Researcher: The target is a Rap1a immunity protein domain-containing protein from Hyphomicrobiales, possibly just one domain of it.

Its sequence: MTAGVVMEKMKPKELYSYVYGIVEGMAYARFRKDTVAAGAKTETGMTCIYNWFFSGNGKSYADITAAFRKYPEHGPPVIVAALIKKKCGE

The starting nanobody, numbered sequentially like the target: EVQLVESGGGLVQAGGSLRLFCAASGFDASRYTTAWLRQAPGKRREWVALIGRFGLTAYADSVKDRFTISRDNAKNTVSLQMNSLKPEDTAIYFCARFSSTDGPLWGQGTQVTVSS

Predicted starting complex, target first:
């Protein structure tokens, strides 16, 4: 499912939950990756992702949906990953 | 009917402690991410802490090591223990539920006032 289809087909609450689910999954995956690499519980990457998403009174959500409109042929997880990489590294 | 109800707010002296509760009804809180957010007068809403599936927690830098979020699955309640409180912690505290399937659910908020 491409970003363009998501923006066309999903109602506002459905779209928010879909985006949140992608962000949550990436935050968890980042926690697991960082923890394995460090050999100890490492929360910094996950915390950066959640801080980005929940700070700014909805700005990050608006940036995500604007990117979905700009790149309608791409997969939503690819777009979100790129935004997270720009803000929080890999 | 699903809802979140916050309690435990009040007036407390700087350096003191307070425990907030978020009671969930109509759904199993352990299947969702529950977050605490706060909003001080004239400021943007900011996140404070969250607890997700399997008990994984995260904290904003401003409260790390002072606040602890936990979930009591038997009571379907999420708590926020707030220690070493500062006047800057004064805000309305909201609990919220997030998931990949259901839209966000918010409580009505509870006031926390920290006097110097």
């Amino acid at each position: 499912m491409t970003a363009g289809v998501v923006m066309e087909k999903m109602k506002p609450k459905e779209l928010y939950s879909y985006v949140y689910g992608i962000v949550e999954g990436m935050a968890y995956a980042r926690f697991r990756k960082d923890t394995v690499a460090a050999g100890a519980k490492t929360e910094t990457g996950m915390t950066c992702i959640y801080n980005w998403f929940f700070s700014g009174n909805g700005k990050s959500y608006a940036d995500i949906t604007a990117a979905f409109r700009k790149y309608p042929e791409h997969g939503p997880p690819v777009i979100v990953a790129a935004l997270i990489k720009k803000k929080c590294g890999e | 009917e699903v809802q979140l109800v916050e309690s435990g707010g009040g007036l407390v002296q700087a350096g003191g402690s307070l425990r907030l509760f978020c009671a969930a009804s109509g759904f199993d809180a352990s299947r969702y991410t529950t977050a605490w957010l706060r909003q001080a007068p004239g400021k943007r809403r900011e996140w404070v802490a969250l607890i997700g599936r399997f008990g994984l927690t995260a904290y904003a830098d401003s409260v790390k090591d002072r606040f602890t979020i936990s979930r009591d699955n038997a009571k379907n309640t999420v708590s926020l223990q707030m220690n070493s409180l500062k006047p800057e912690d004064t805000a309305i505290y909201f609990c919220a539920r997030f998931s990949s399937t259901d839209g966000p659910l918010w409580g009505q908020g509870t006031q926390v006032t920290v006097s110097s």

Where does it sit?

Modeller: All structures and binding outcomes here are computed, not measured. The site is mostly helical, with an aromatic patch of Tyr16, Tyr20, Tyr50 and Phe54, polar Ser17 and Glu24, and a loop from Ser55 to Gly58. The binder lays Trp47, Leu50 and Phe98 on the patch, and its Arg53 forms a salt bridge with Glu24.

Researcher: What's the verdict on L56V with T57S, in CDR2?

Modeller: Neutral: predicted binding is unchanged, so the baseline stays. The shorter Val56 keeps the target's Phe31 and Met46 but loses Tyr28, which the binder's own Phe54 picks up, perhaps compensating. Position 57 only grazes the target either way.

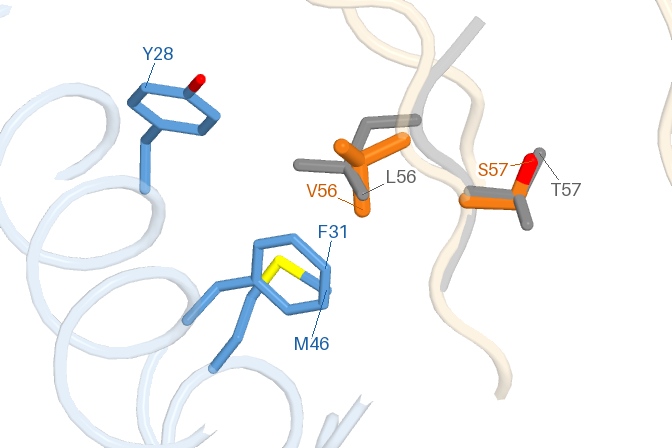
L56V and T57S near target Tyr28, Phe31 and Met46, with old side chains gray, new ones orange and target residues blue. Dashes in these pictures mark polar contacts in a single prediction; the discussion ignores those that don't recur across predictions.

Researcher: Does F98W with S99R, in CDR3, help or hurt?

Modeller: It hurts predicted binding badly, leaving no reliable pose. Phe98 nestles against the target's Tyr16, Tyr20 and Phe54, while Ser99 skims Ser17 and Tyr20. Both replacements are larger, so either might crowd the interface.

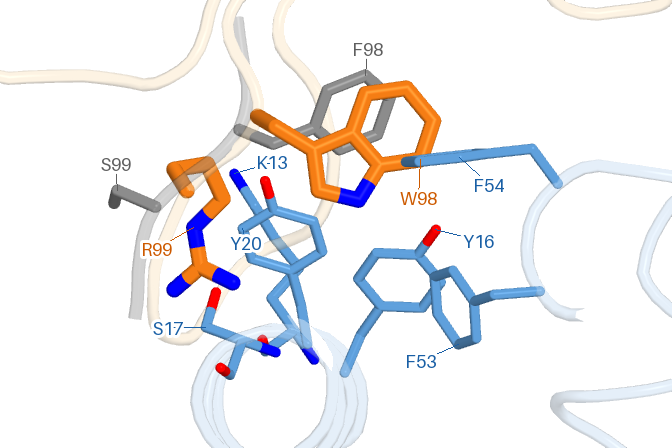
F98W and S99R, laid onto the earlier pose, near target Tyr16, Ser17, Tyr20 and Phe54.

Researcher: Should S99W alone go into affinity maturation?

Modeller: No, it is predicted to undermine binding. Trp99 reaches the target's Tyr20 and Gly21 and hydrogen-bonds to Glu24. But the binder's Thr33 loses its bond to Tyr20, and its Asp102 and Gly103 lose theirs to Ser17. The ring probably makes room at its neighbours' expense.

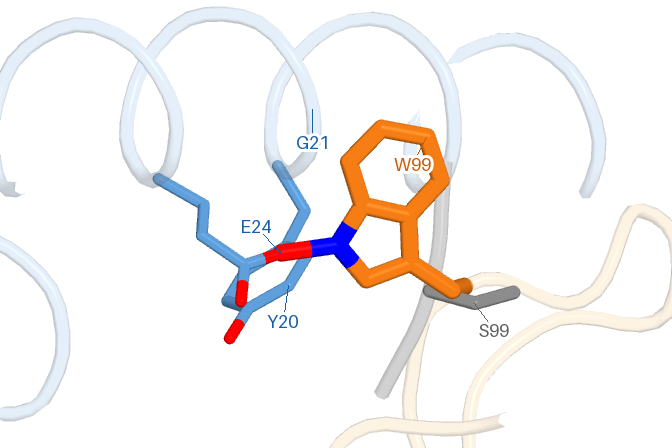
S99W beside target Tyr20, Gly21 and Glu24.

Researcher: Does D102S, further along CDR3, weaken the interaction?

Modeller: No, the modelled interaction is essentially unaffected, and the baseline stands. Either residue makes a backbone hydrogen bond with the target's Ser17, so the acidic side chain seems dispensable.

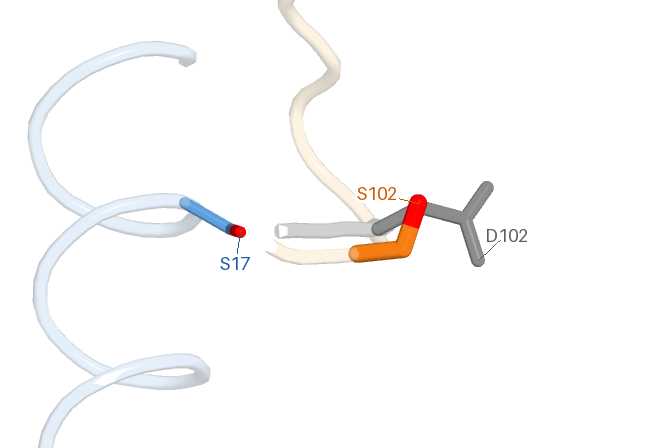
D102S beside target Ser17.

Researcher: Would L50G with S99T strengthen the grip?

Modeller: No, the predicted grip is far weaker, with no dependable pose. Glycine removes the CDR2 side chain resting on the target's Tyr50, and threonine adds a branch near Ser17 and Tyr20. Either could be responsible.

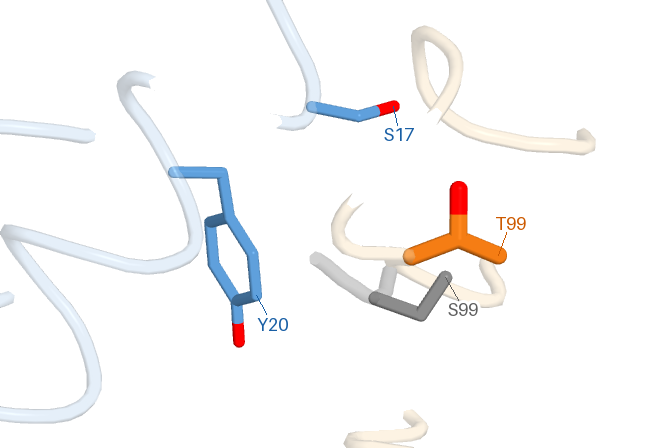
S99T, with the variant laid onto the earlier pose, near target Ser17 and Tyr20.

Researcher: What's the verdict on L50I with D102L?

Modeller: Unfavourable, with weaker predicted binding. Ile50 keeps the target's Tyr50 and adds Phe54, and Leu102 retains the backbone bond to Ser17. The binder's Gly103 loses its Ser17 bond, though other contacts appear, so the cause is unclear.

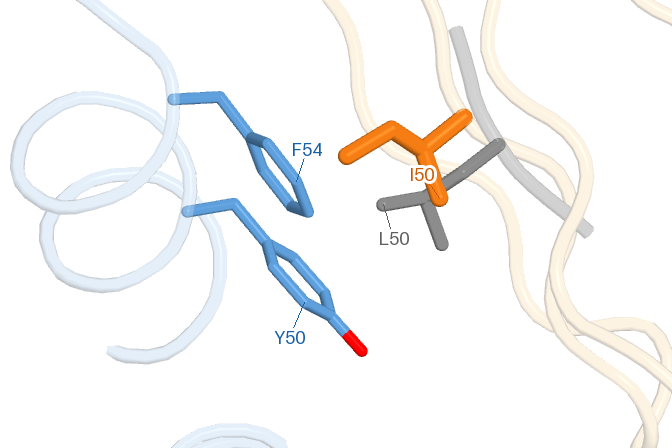
L50I beside target Tyr50 and Phe54.

Researcher: Does L50H help or hurt?

Modeller: It helps predicted binding and becomes the baseline. Histidine sits against the target's Tyr50, as leucine does, and the differences lie elsewhere. In the binder's framework, Leu37 meets the target's Phe54, and Arg45 gains backbone hydrogen bonds with Gly56 and Asn57. The binder's Thr33 and Trp47 lose bonds to Glu24 and Asn51, respectively. A slightly different seating may explain the gain.

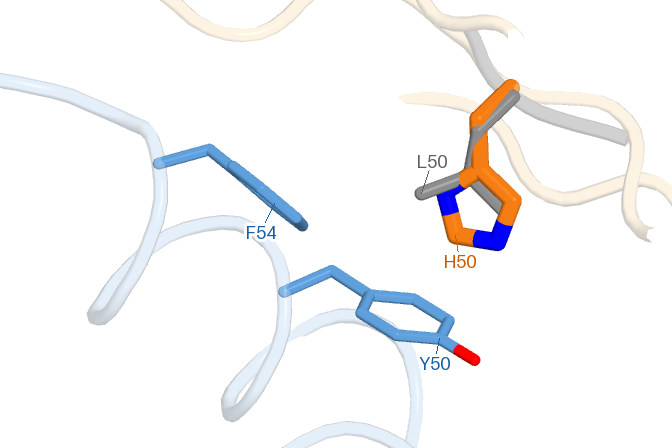
L50H beside target Tyr50 and Phe54.

Researcher: Should G52R with S100R go into affinity maturation?

Modeller: Yes, the pair is predicted to boost binding and joins the baseline. Gly52 in CDR2 has no lasting contact, whereas Arg52 lies against the target's Tyr28 and hydrogen-bonds to Tyr50. In CDR3, Ser100 only brushes the helix, but Arg100 covers Gly21 and forms a salt bridge with Glu24. The binder's Thr33 also regains Glu24. Long, positive side chains plausibly suit this acid among aromatics.

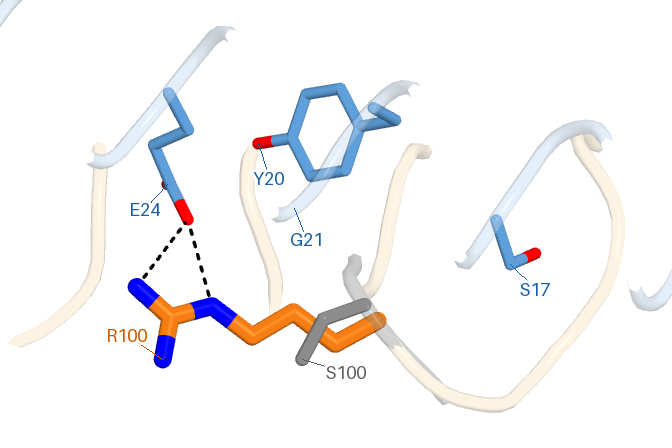
S100R near target Ser17, Tyr20, Gly21 and Glu24.

Researcher: Does H50L with R53S weaken the interaction?

Modeller: No, the modelled interaction tightens, making this the baseline. The restored Leu50 touches the target's Phe54 as well as Tyr50. The binder's Arg53 no longer has a steady partner by this stage, and serine finds none. Fuller hydrophobic packing could explain the gain, but the mutations come together, and histidine's earlier advantage suggests that context matters.

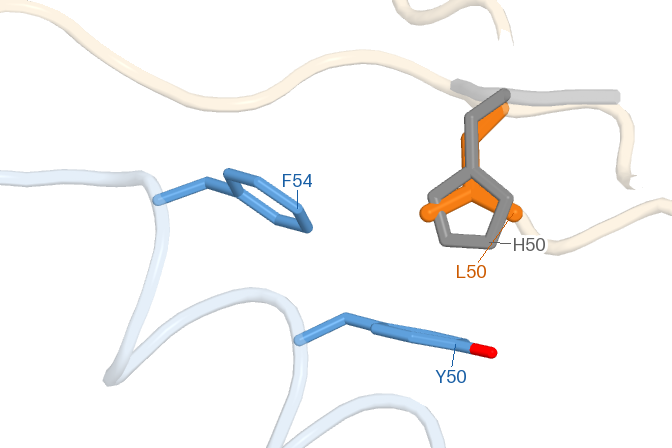
H50L beside target Tyr50 and Phe54.

Researcher: Would L50W strengthen the grip?

Modeller: No, it greatly weakens the predicted grip, and no convincing pose emerges. Tryptophan is probably too bulky for leucine's place against the target's Tyr50 and Phe54.

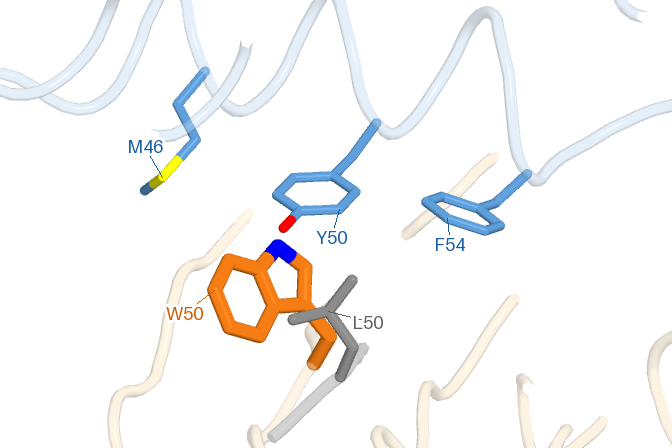
L50W near target Met46, Tyr50 and Phe54.

Researcher: What's the verdict on A29S in CDR1, with S53R?

Modeller: Neutral: predicted binding holds, and the baseline stays. Neither position engages the target steadily, before or after. That hints that losing the binder's Arg53 mattered little in the earlier gain.

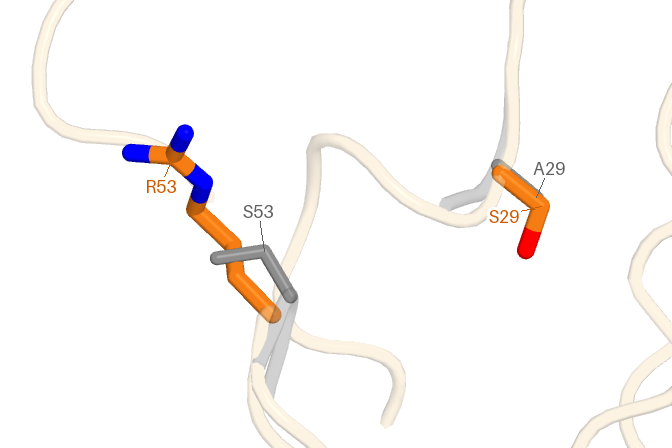
A29S and S53R, with no target residue close enough to draw.

Researcher: Does F98Y with S99F help or hurt?

Modeller: It hurts predicted binding severely. Tyr98 keeps the target's Tyr16, Tyr20 and Phe54, and Phe99 keeps the backbone bond that Ser99 now makes with Ser17. The contacts don't explain the drop, though a buried hydroxyl or extra bulk might.

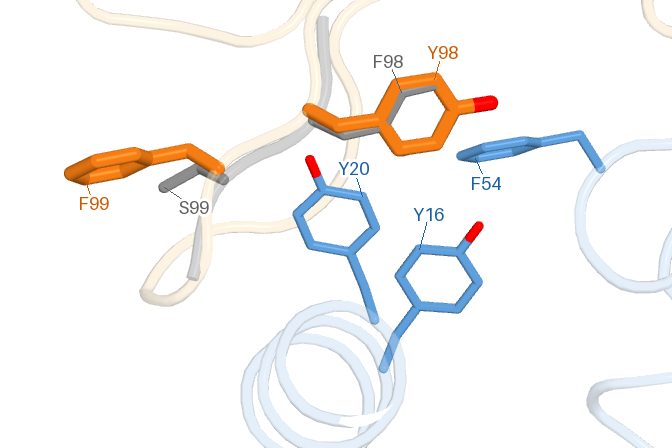
F98Y and S99F near target Tyr16, Tyr20 and Phe54.

Researcher: Should R52W with F98I go into affinity maturation?

Modeller: No, the pair is predicted to undermine binding heavily, with no trustworthy pose. In this baseline, Arg52 lies against the target's Tyr28 and forms a salt bridge with Glu24, which tryptophan cannot do. Isoleucine also removes the binder's ring from the aromatic patch. Either loss may matter.

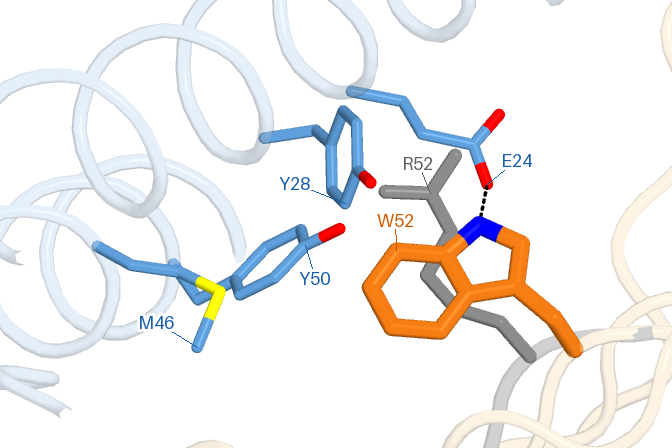
R52W near target Glu24, Tyr28, Met46 and Tyr50.

Researcher: Does S99I with P104V weaken the interaction?

Modeller: Yes, greatly, in the prediction. Ile99 loses the backbone bond to the target's Ser17, though the binder's Arg100 gains one. Val104 meets Tyr16 as proline does, but the binder's Phe98 slips off that ring and its Leu50 leaves the target's Phe54. Adding a branch and removing a rigid proline may reshape CDR3.

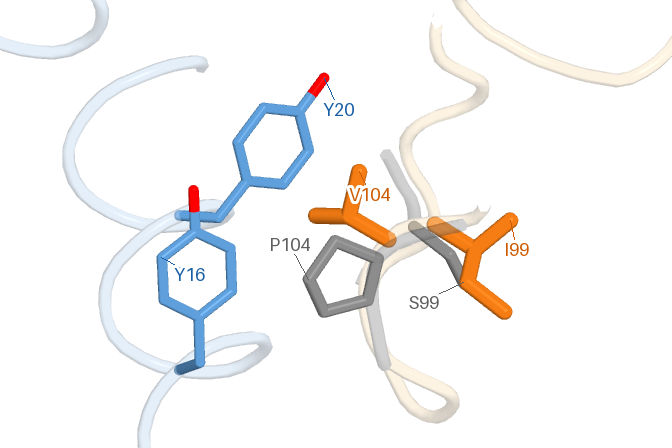
S99I and P104V near target Tyr16 and Tyr20.

Researcher: Would R52Y with F98K strengthen the grip?

Modeller: No, the predicted grip is far weaker, and the pose is uncertain. Tyr52 gives up the charge that pairs with the target's Glu24, while Lys98 brings a charge into the aromatic patch. Both are plausible costs.

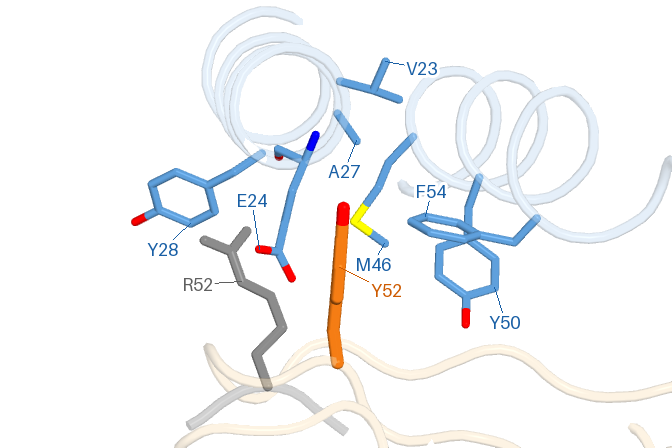
R52Y near target Glu24, Tyr28, Met46 and Tyr50.

Researcher: What's the verdict on L50F?

Modeller: Unfavourable, with much weaker predicted binding. Phe50 touches the target's Tyr50 and Phe54 just as leucine does, so the contacts give no reason. Taken with tryptophan and the smaller histidine, it suggests a size limit.

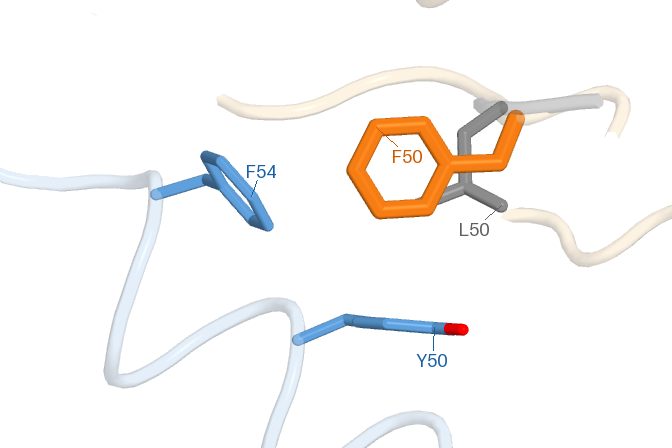
L50F beside target Tyr50 and Phe54.

Researcher: Does T33H with S99V help or hurt?

Modeller: It hurts predicted binding badly, with no credible pose. Thr33 in CDR1 hydrogen-bonds to the target's Tyr20 and Glu24, a geometry histidine may not match. Valine adds a branch beside Ser17, so the blame could lie with either.

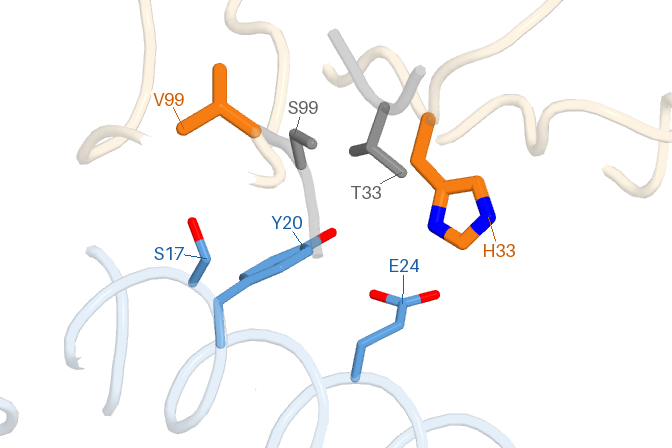
T33H and S99V near target Ser17, Tyr20 and Glu24.

Researcher: Should R52N go into affinity maturation?

Modeller: No, it is predicted to undermine binding. Asn52 hydrogen-bonds to the target's Tyr50 but gives up Tyr28 and the Glu24 salt bridge. Framework contacts with the target's Phe54 and Gly56 also go. This lone mutation shows that Arg52 contributes, probably through reach and charge.

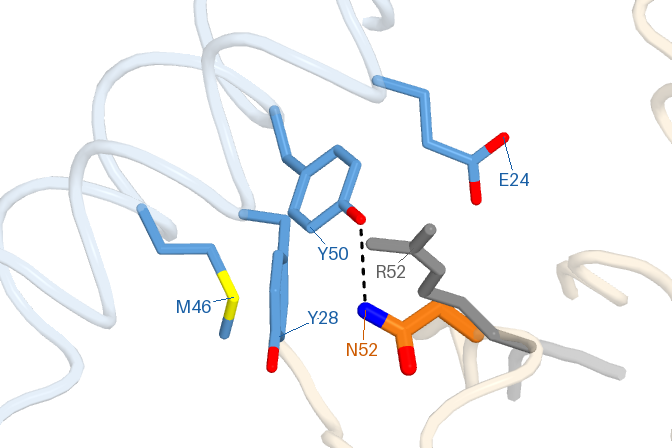
R52N near target Glu24, Tyr28, Met46 and Tyr50.

Researcher: Does R52G with R100S weaken the interaction?

Modeller: Yes, the modelled interaction weakens. Both positions lose their salt bridges to the target's Glu24, along with Arg52's packing on Tyr28 and Arg100's on Tyr20. The binder's Ser99 also loses its Ser17 bond. This supports the arginines as a pair, without isolating Arg100.

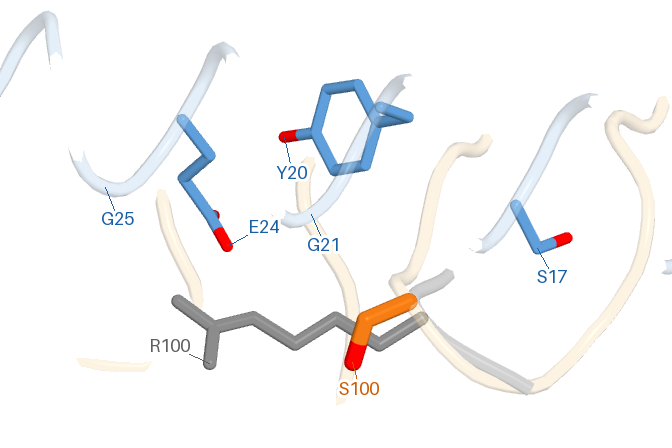
R100S near target Ser17, Tyr20, Gly21 and Glu24.

Researcher: Which design comes out best overall?

Modeller: The baseline carrying G52R, R53S and S100R, with leucine back at position 50. Its interface is confidently modelled, and its predicted binding is far better than the starting design's.

Its sequence: EVQLVESGGGLVQAGGSLRLFCAASGFDASRYTTAWLRQAPGKRREWVALIRSFGLTAYADSVKDRFTISRDNAKNTVSLQMNSLKPEDTAIYFCARFSRTDGPLWGQGTQVTVSS

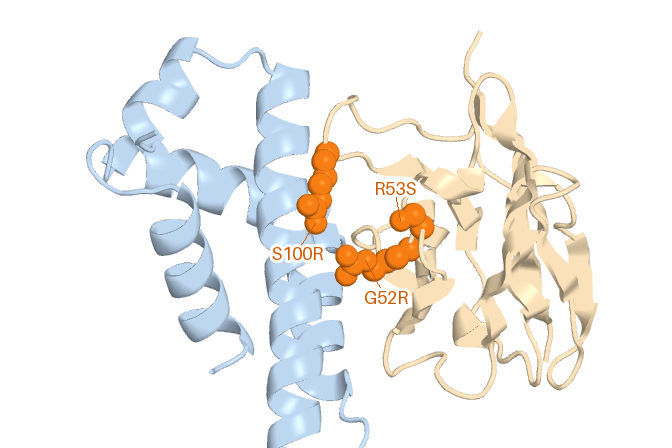
The final complex, with the target pale blue, the binder pale orange and side chains that differ from the start as orange spheres.

Researcher: So what does this target want from a binder?

Modeller: The predictions favour positive charge and hydrogen bonding around its Glu24, supplied by the binder's Arg52, Arg100 and Thr33. Its aromatic patch suits the binder's Trp47, Phe98, Pro104 and a medium-sized residue at 50, here leucine. Backbone hydrogen bonds secure its Ser17 to CDR3, and its Gly56 and Asn57 to the binder's Arg45.

Binder positions 29, 53, 56, 57 and 102 appear to tolerate some change. Avoid phenylalanine or tryptophan at 50, and keep serine at 99, since every variant with something larger there has weaker predicted binding. Keeping Phe98 and Thr33 is also prudent, although their replacements only appear alongside other mutations.